# A nanobody against a clostridial isochorismatase family protein

The target is an isochorismatase family protein from Clostridia.

Target sequence: MKLLVIDMQKGLAIDELYDFDGFMKKVVRLINKARKNNVEVIYFQHDAGAGTGLSAGDEAFEIADRVAPKESEKVYVKTINSCFGNADFVGYLKRSGEKELMIVGLQTDFCIDATIKSAFEKGYKVFVPSGANTTFDNPLLSADKACKYFSEWIWQGSFADCVSFAAALKLLEHN

Starting nanobody, numbered sequentially along the chain: DVQLVESGGGLVQPGGSLRLSCAASESKIILGEIAWYRQGPGEQRELVAVINWLGGLFYADSVKGRFTISRDNAKNMVYLLMSNLRPEDTAVYYCNRVDKQPWGQGTQVTVSS

Computed backbone of the complex, before any changes:
């Protein structure tokens, strides 16, 4: 199993996110559990382009200190919503022979959703820990309803195994 | 505490066009959703359009096909291009981040023959 930590960047991991404190604590605990049990942790940063404030060289682009990668851990940059848009990541994942992914980070209804669906189409088994992805309110749904809609109505049974946080920790122990 | 300042309103004839501007006061843009709202005389404020940096766009049904929201990231600006304007588009227009409270003064758009 590999743990994918998606777009946990200073400009995105902000306190306007639904359940920000709970979300951050859960992501930190999953990362620490993965490291303790030799589950590879892979990071992604979204680059929105020069001049956007979320591009290489901007403070907002940097991964948040609370979830910072270790020097030995891989960090990929992406310019589209799906992490599978990064060819180096796709090639690495194929060479590794790994078929199970745990996906955490930002945002539920954008990069997380796109990555889950891409991983499913490519034949990966996807685990999604409860409370380990979040988003902002949008004009159609509050953020809490958006998180529930994607996990309970869209992903579960069709694209991913949406597991309790406790079950996610156990999965990282037995991998 | 990013402040957003609206401009570009005015008097225009039906069928005309205006471009509204929304300027952020900070040099670092806060990544999130920027929305245009409007409030007509004696009406409740209504959502008009939303844009975010991930490509999410939303338009109210009353303005679909006539209004275009866009973002110039280099200038830290959000725009609302209003085309084929109608008298019912007469309102004070506000830009704000979704779920943020202090409203600006807005910019008046008046569509009158």
């Amino acid at each position: 199993m590999k743990l994918l930590v998606i777009d946990m960047q200073k400009g995105l991991a902000i306190d306007e996110l639904y359940d920000f404190d709970g979300f951050m604590k859960k992501v930190v605990r999953l990362i620490n559990k993965a490291r303790k049990n030799n589950v590879e942790v892979i990071y992604f940063q979204h680059d929105a382009g020069a001049g956007t404030g979320l591009s290489a060289g901007d403070e907002a682009f940097e991964i948040a200190d609370r979830v910072a990668p270790k020097e030995s851990e891989k960090v990929y940059v992406k310019t589209i919503n799906s992490c599978f848009g990064n060819a180096d990541f796709v090639g690495y994942l194929k060479r590794s022979g790994e078929k199970e992914l745990m996906i955490v980070g930002l945002q539920t209804d954008f990069c997380i959703d796109a990555t889950i669906k891409s991983a499913f189409e490519k034949g990966y088994k996807v685990f999604v820990p409860s409370g380990a992805n979040t988003t902002f309110d949008n004009p159609l749904l509050s953020a809490d309803k958006a998180c529930k809609y994607f996990s309970e109505w869209i992903w579960q049974g069709s694209f991913a195994d949406c597991v309790s946080f406790a079950a996610a920790l156990k999965l990282l122990e037995h991998n | 505490d990013v402040q957003l300042v609206e401009s570009g309103g005015g008097l225009v004839q039906p069928g005309g066009s205006l471009r509204l501007s929304c300027a952020a006061s900070e040099s670092k843009i806060i990544l999130g959703e920027i929305a245009w709202y409007r409030q007509g005389p004696g009406e409740q404020r209504e959502l008009v359009a939303v844009i975010n940096w991930l490509g999410g766009l939303f338009y109210a049904d009353s303005v679909k096909g006539r209004f275009t929201i866009s973002r110039d990231n280099a200038k830290n600006m959000v725009y609302l291009l209003m085309s084929n304007l109608r008298p019912e588009d007469t309102a004070v227009y506000y830009c704000n981040r979704v779920d943020k409270q202090p409203w600006g003064q807005g910019t008046q758009v008046t569509v009158s023959s």

All structures and binding effects described here are computed, and however plausible, none has been measured.

## Around CDR2

The first design substitutes L54V in the binder's CDR2 and scores below the starting nanobody, which remains the incumbent. The leucine rests against target F110, whereas the valine variant has no reliably predicted pose. Valine is shorter and branches next to the backbone, and that shape may suit the site poorly.

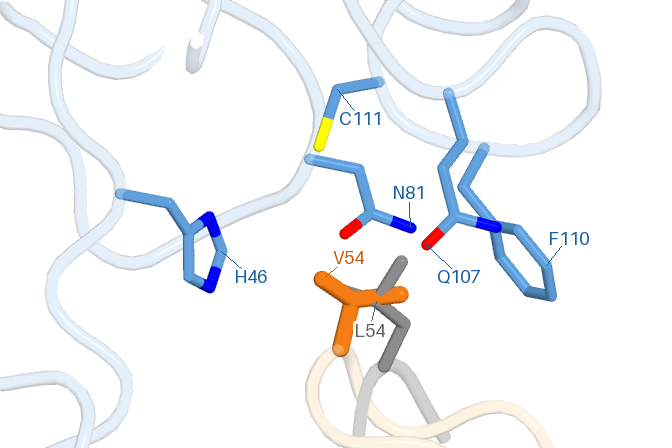
L54V near target H46, N81, Q107, F110 and C111, with the old side chain in gray, the new one in orange and target residues in blue. Here and below, any dashes link polar atoms that lie close in one sampled model; some don't hold up in repeat predictions, and the text doesn't count them.

N52Y, also in CDR2, scores below the incumbent. The asparagine only grazes target F110, and with tyrosine the complex cannot be placed with confidence. A second ring might seem a natural partner for F110, but there may be no room for one here.

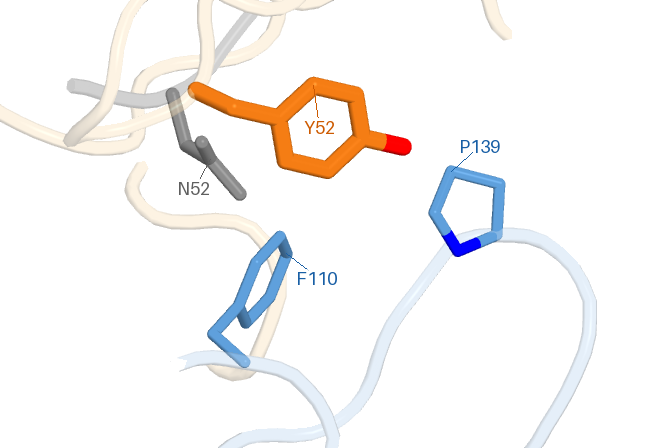
N52Y beside target F110 and P139.

With I29V in CDR1, the design scores level with the incumbent and is not kept. The isoleucine brushes target T52, while the valine settles against T52 and G53. The closer fit brings no predicted benefit, suggesting that this contact contributes little.

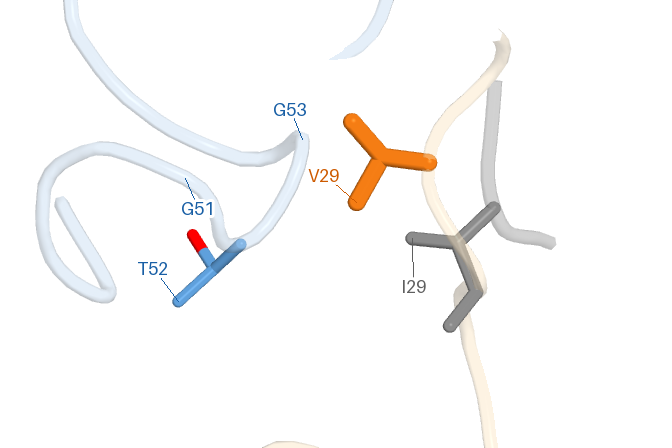
I29V beside target G51, T52 and G53.

The CDR2 substitution V50I scores below the incumbent. Valine lies against target P139, and adding a single methylene leaves the pose uncertain. Both side chains are hydrophobic, so the likely difficulty is a tight space next to the proline ring.

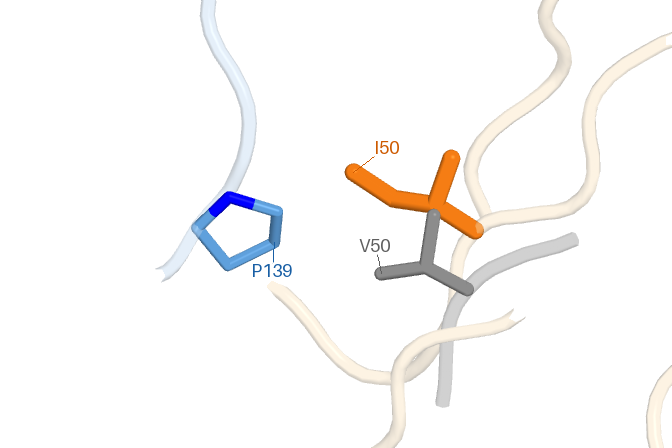
V50I beside target P139.

Pairing N52G with F58L in CDR2 gives a design that scores below the incumbent. Glycine removes the side chain that skims target F110, and leucine replaces a ring lying across target P139 and L140. No dependable pose emerges, and either substitution could be responsible.

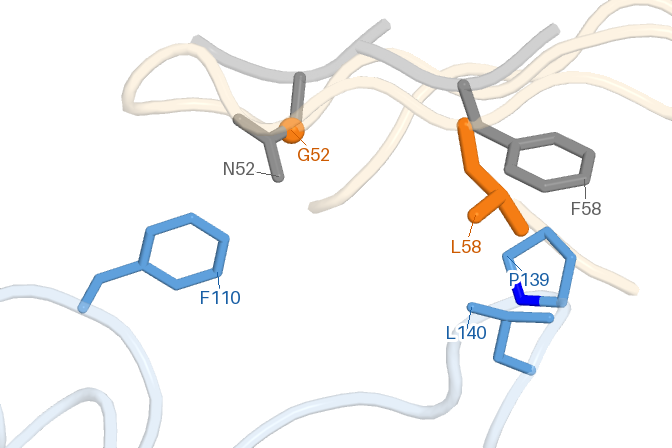
F58L and N52G with target F110, P139 and L140.

## Across the three binding loops

A design combining E33T, W53Y and K100Y, one in each CDR, scores below the incumbent. Originally, binder E33 meets target N138, W53 nestles among target L12, H46, A48 and L54, and K100 forms a salt bridge with target E16. The variant has no trustworthy pose. Shrinking the broad tryptophan ring is a plausible cause, but it cannot be separated from the loss of the charged side chains.

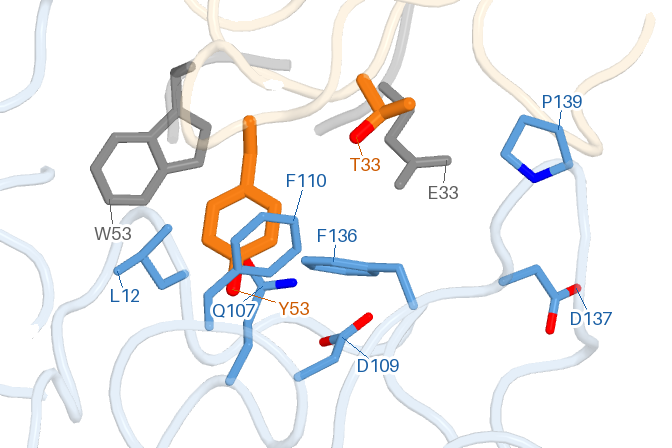
W53Y and E33T, with the variant laid onto the earlier pose, near target L12, Q107, D109, F110, F136, D137 and P139.

L31F in CDR1 and F58V in CDR2 together score below the incumbent. Binder L31 makes only glancing contact with target G11, L12, T52 and L54, while F58 covers P139 and L140. The binding mode becomes uncertain. Both designs with a smaller aliphatic residue at 58 have now fallen short, though each carries another substitution.

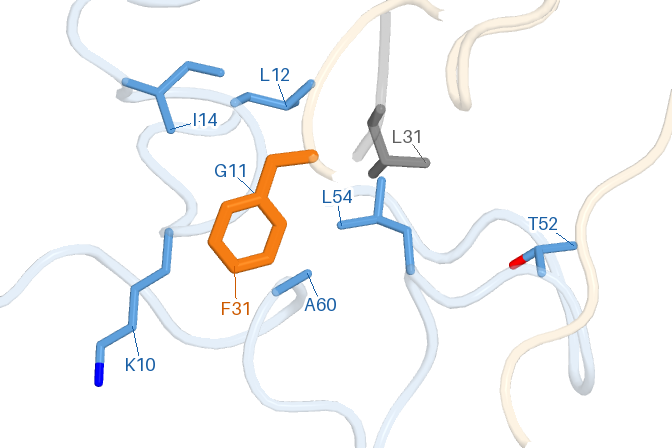
L31F among target K10, G11, L12, I14, T52, L54 and A60.

Next, N52F is joined by D99I in CDR3, and the result scores below the incumbent. Isoleucine removes a negative charge close to target D137, which should in principle help, yet the prediction settles on no clear pose. Since tyrosine alone at 52 has the same effect, the ring next to target F110 is the likelier cause.

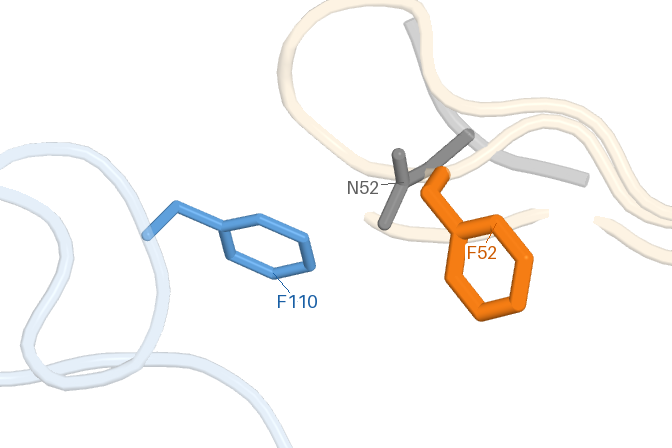
N52F beside target F110.

## CDR1 and its neighbors

The design with I30F in CDR1 and D99N in CDR3 scores far above the incumbent and takes its place. Binder I30 has no stable contact, but phenylalanine reaches target G11, L12, G53 and L54. Glycines leave their backbone exposed, so a flat ring can lie close to them while the leucines offer hydrophobic surface.

At 99, asparagine keeps the shape of aspartate without its charge and only brushes target D137, presumably easing repulsion. Binder L54 also gains contact with target C111. Both substitutions make chemical sense, and their shares of the gain are unknown.

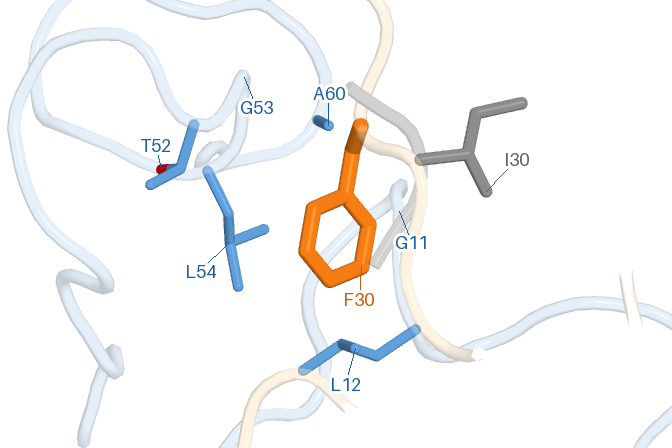
I30F, with the old binder laid onto the new pose, near target G11, L12, T52, G53, L54 and A60.

I29F, F30V and L54I in combination score far below the new incumbent. Neither F29 nor V30 holds a contact, so moving the ring one place along CDR1 does not preserve its role. Binder I54 keeps target F110 but trades C111 for H46, and the salt bridge to target E16 passes from binder K100 to R97. Losing the F30 ring probably matters, although isoleucine at 54 also shares the branching of the earlier valine.

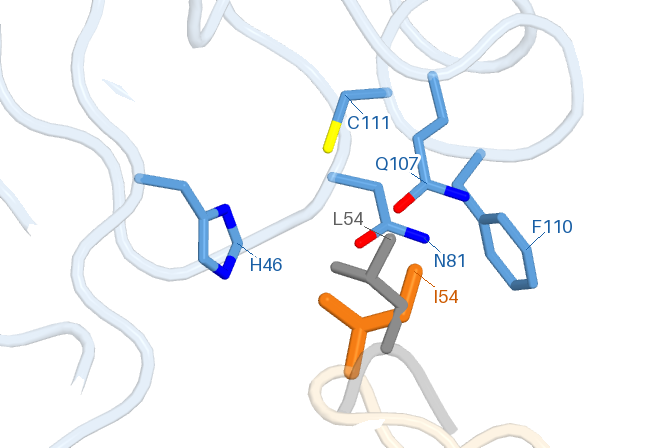
L54I near target H46, N81, Q107, F110 and C111.

A design carrying N52Q, L54A and K100I scores about even with the incumbent and is set aside. Binder Q52, like N52 in the incumbent, leans on target F110, and it adds a hydrogen bond to Q107. Binder A54 retains F110, gives up C111 and makes a backbone hydrogen bond with target N81. Binder W53 also bonds to Q107 but leaves A48, and framework N76 meets target T52.

Meanwhile, I100 cannot form the salt bridge with target E16. Gains and losses may cancel, but in this setting neither the leucine at 54 nor the lysine at 100 is indispensable.

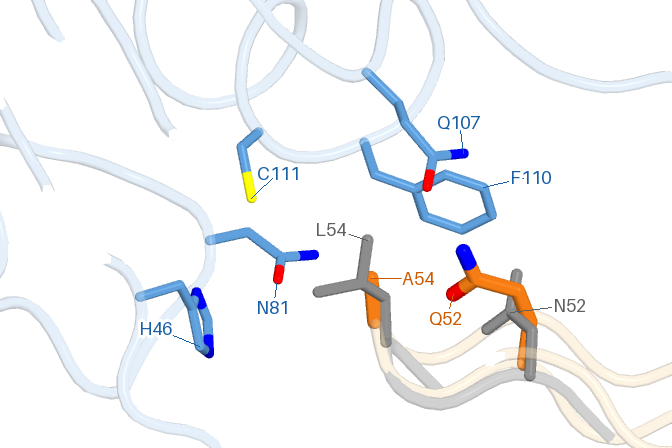
L54A and N52Q near target H46, N81, Q107, F110 and C111.

Introducing I29W with L54Y yields a design that scores below the incumbent. Tryptophan loses the isoleucine's light touch on target T52 and G53. Tyrosine keeps F110 and C111 and extends to H46 and N81, so a wider footprint is no guarantee of a better design. The contacts do not show which substitution is costly.

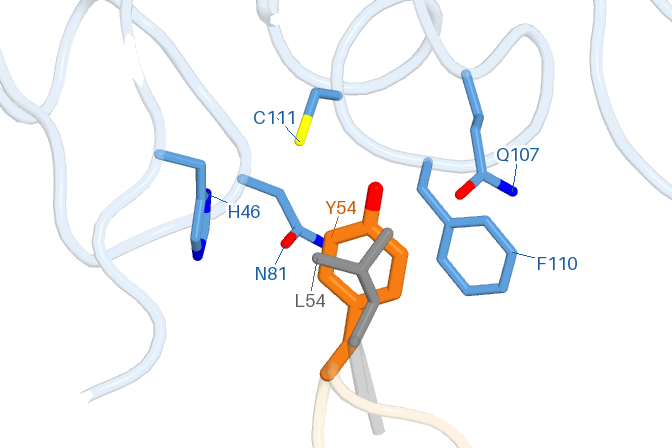
L54Y among target H46, N81, Q107, F110 and C111.

I29V with K100R scores on a par with the incumbent, which stays. Valine skims target T52 and G53 as isoleucine does, and binder N76 comes against T52. Arginine lies less closely along target E16 than lysine but preserves the salt bridge, so either positive side chain appears to serve.

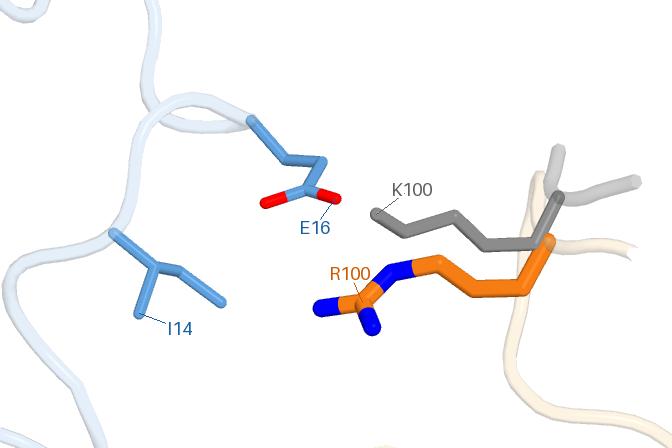
K100R with target I14 and E16.

The combination of L31W, F58Q and K100G scores neither above nor below the incumbent and is not adopted. Where L31 merely grazes target T52, tryptophan spreads over K10, G11, I14, E59 and A60, and the pose shifts. Binder K28 gains a salt bridge with target E59, the backbone of binder G32 hydrogen-bonds to that of target G11, and binder E33 meets target F136.

In exchange, F30 leaves target L12, G53 and L54, and G100 gives up the salt bridge to E16. Binder Q58 still lies on P139 and L140, so a ring at 58 is not always required. This looks like an alternative arrangement of similar predicted quality.

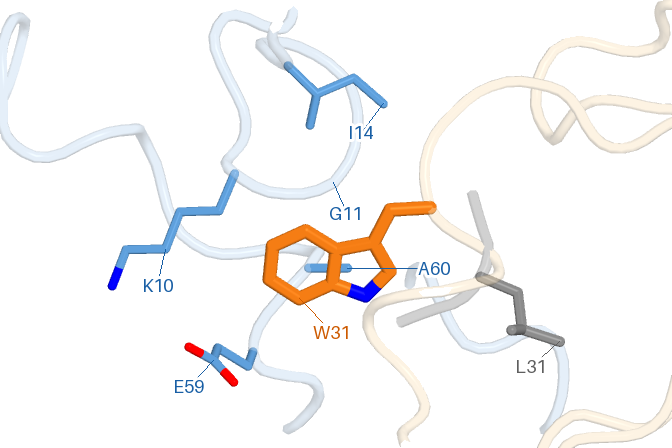
L31W, with the old binder laid onto the new pose, near target K10, G11, I14, E59 and A60.

I29V alone, now in the presence of F30 and N99, again scores level with the incumbent and is left behind. Both side chains make only faint contact with target T52 and G53. Binder N76 gains target G51 and T52 without evident benefit.

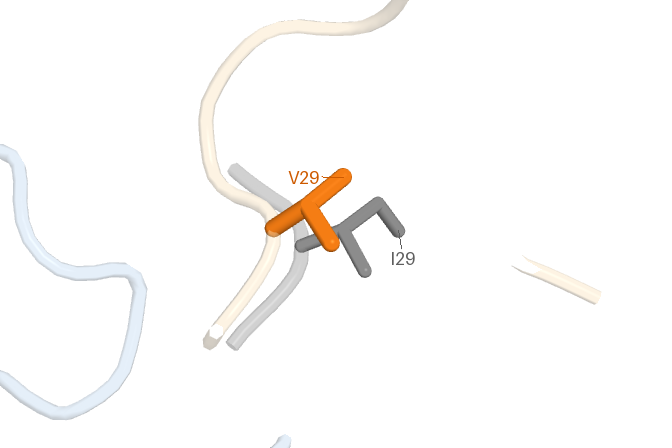
I29V, with no target residue close enough to be drawn.

## CDR3 and the surrounding loops

V98F in CDR3 scores above the incumbent and succeeds it. Valine makes no lasting contact, whereas phenylalanine lies along target D137, N138 and P139. The longer side chain probably bridges a gap, and proline is a good partner for an aromatic face. Elsewhere, binder W53 gains a hydrogen bond to target Q107, and framework N73 gains one to the backbone of target A48. As the only substitution, V98F earns the credit, though part of its effect may be indirect.

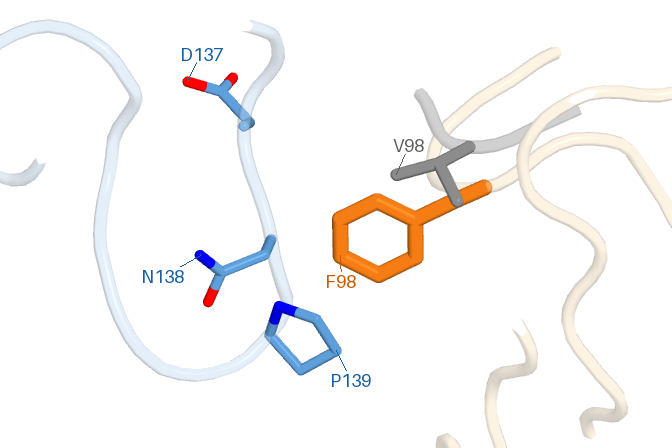
V98F beside target D137, N138 and P139.

The design with G32V and I34V in CDR1 and G56N in CDR2 scores above the incumbent, and all three substitutions are carried forward. Binder G32 has no steady partner, but valine supplies a hydrophobic side chain against target F136. Binder N56 rests on target F110, which glycine only approaches. Position 34 stays clear of the target with either residue.

Binder N52 loses its hold on F110, binder L54 leaves C111, and the N73 hydrogen bond disappears. The new contacts with the target's phenylalanines may outweigh these losses, but no substitution is tested alone.

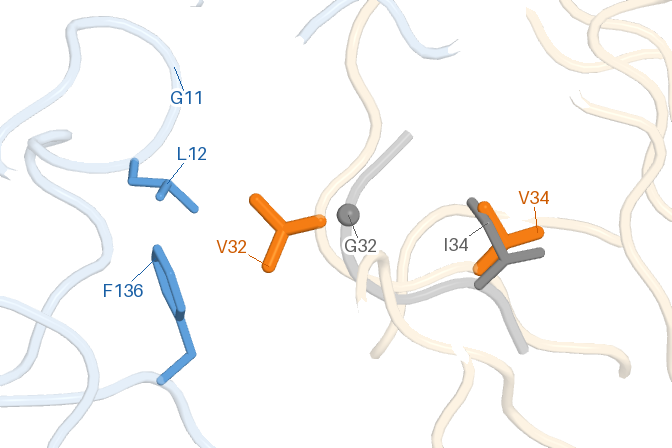
G32V and I34V with target G11, L12 and F136.

K28T, V50Q and K100N together score far below the incumbent. Threonine loses the slight contact of binder K28 with target G53 and D58, N100 no longer reaches target E16, and binder W53 slips off target A48. Glutamine at 50 still meets P139, but brings a longer, polar side chain to a nonpolar ring. Because V50I also does poorly, and other designs absorb the loss of K100, position 50 is a reasonable suspect, though the cause is not isolated.

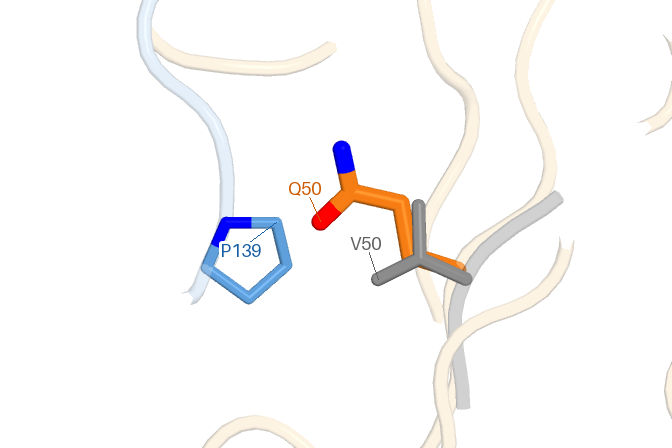
V50Q beside target P139.

## The interface as a whole

The best design carries I30F, G32V, I34V, G56N, V98F and D99N. It scores far above the starting nanobody, and its interface is predicted with confidence.

Its sequence is: DVQLVESGGGLVQPGGSLRLSCAASESKIFLVEVAWYRQGPGEQRELVAVINWLGNLFYADSVKGRFTISRDNAKNMVYLLMSNLRPEDTAVYYCNRFNKQPWGQGTQVTVSS

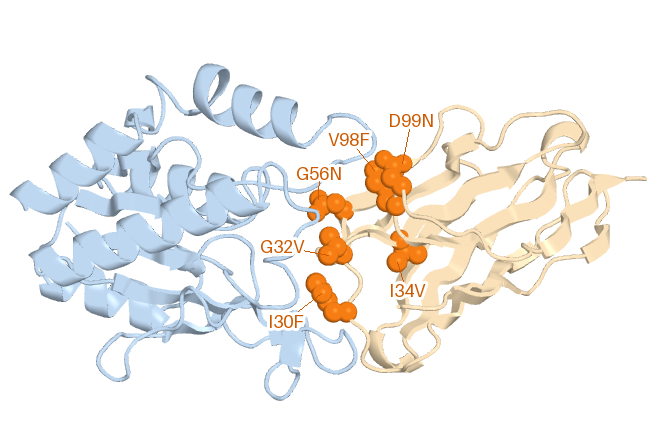
The whole final complex, with the target in pale blue, the binder in pale orange and side chains that differ from the start as orange spheres.

The predictions favor a binder that lays hydrophobic side chains against the target's loops. An aromatic ring at binder position 30 covers target G11, L12, G53, L54 and A60. Beside it, binder W53 fits among target L12, H46, A48 and L54 and hydrogen-bonds to Q107. Binder L47, V50, F58 and F98 gather around target P139, with the ring at 98 the only gain traced to a single substitution.

The favored design also places a small hydrophobic residue at 32 against target F136, and leucine at 54 and asparagine at 56 against target F110. Near the target's acidic residues it has a neutral side chain at 99, by D137, and positive ones at 97 and 100, paired with E16, although the charge at 100 can be traded for other contacts.

The predictions argue against rings at 52, anything larger than valine at 50, and β-branched residues at 54. More tentatively, since the evidence comes from combined substitutions, they disfavor smaller replacements for F30 and W53, leucine or valine at 58, and bulky aromatics at 29.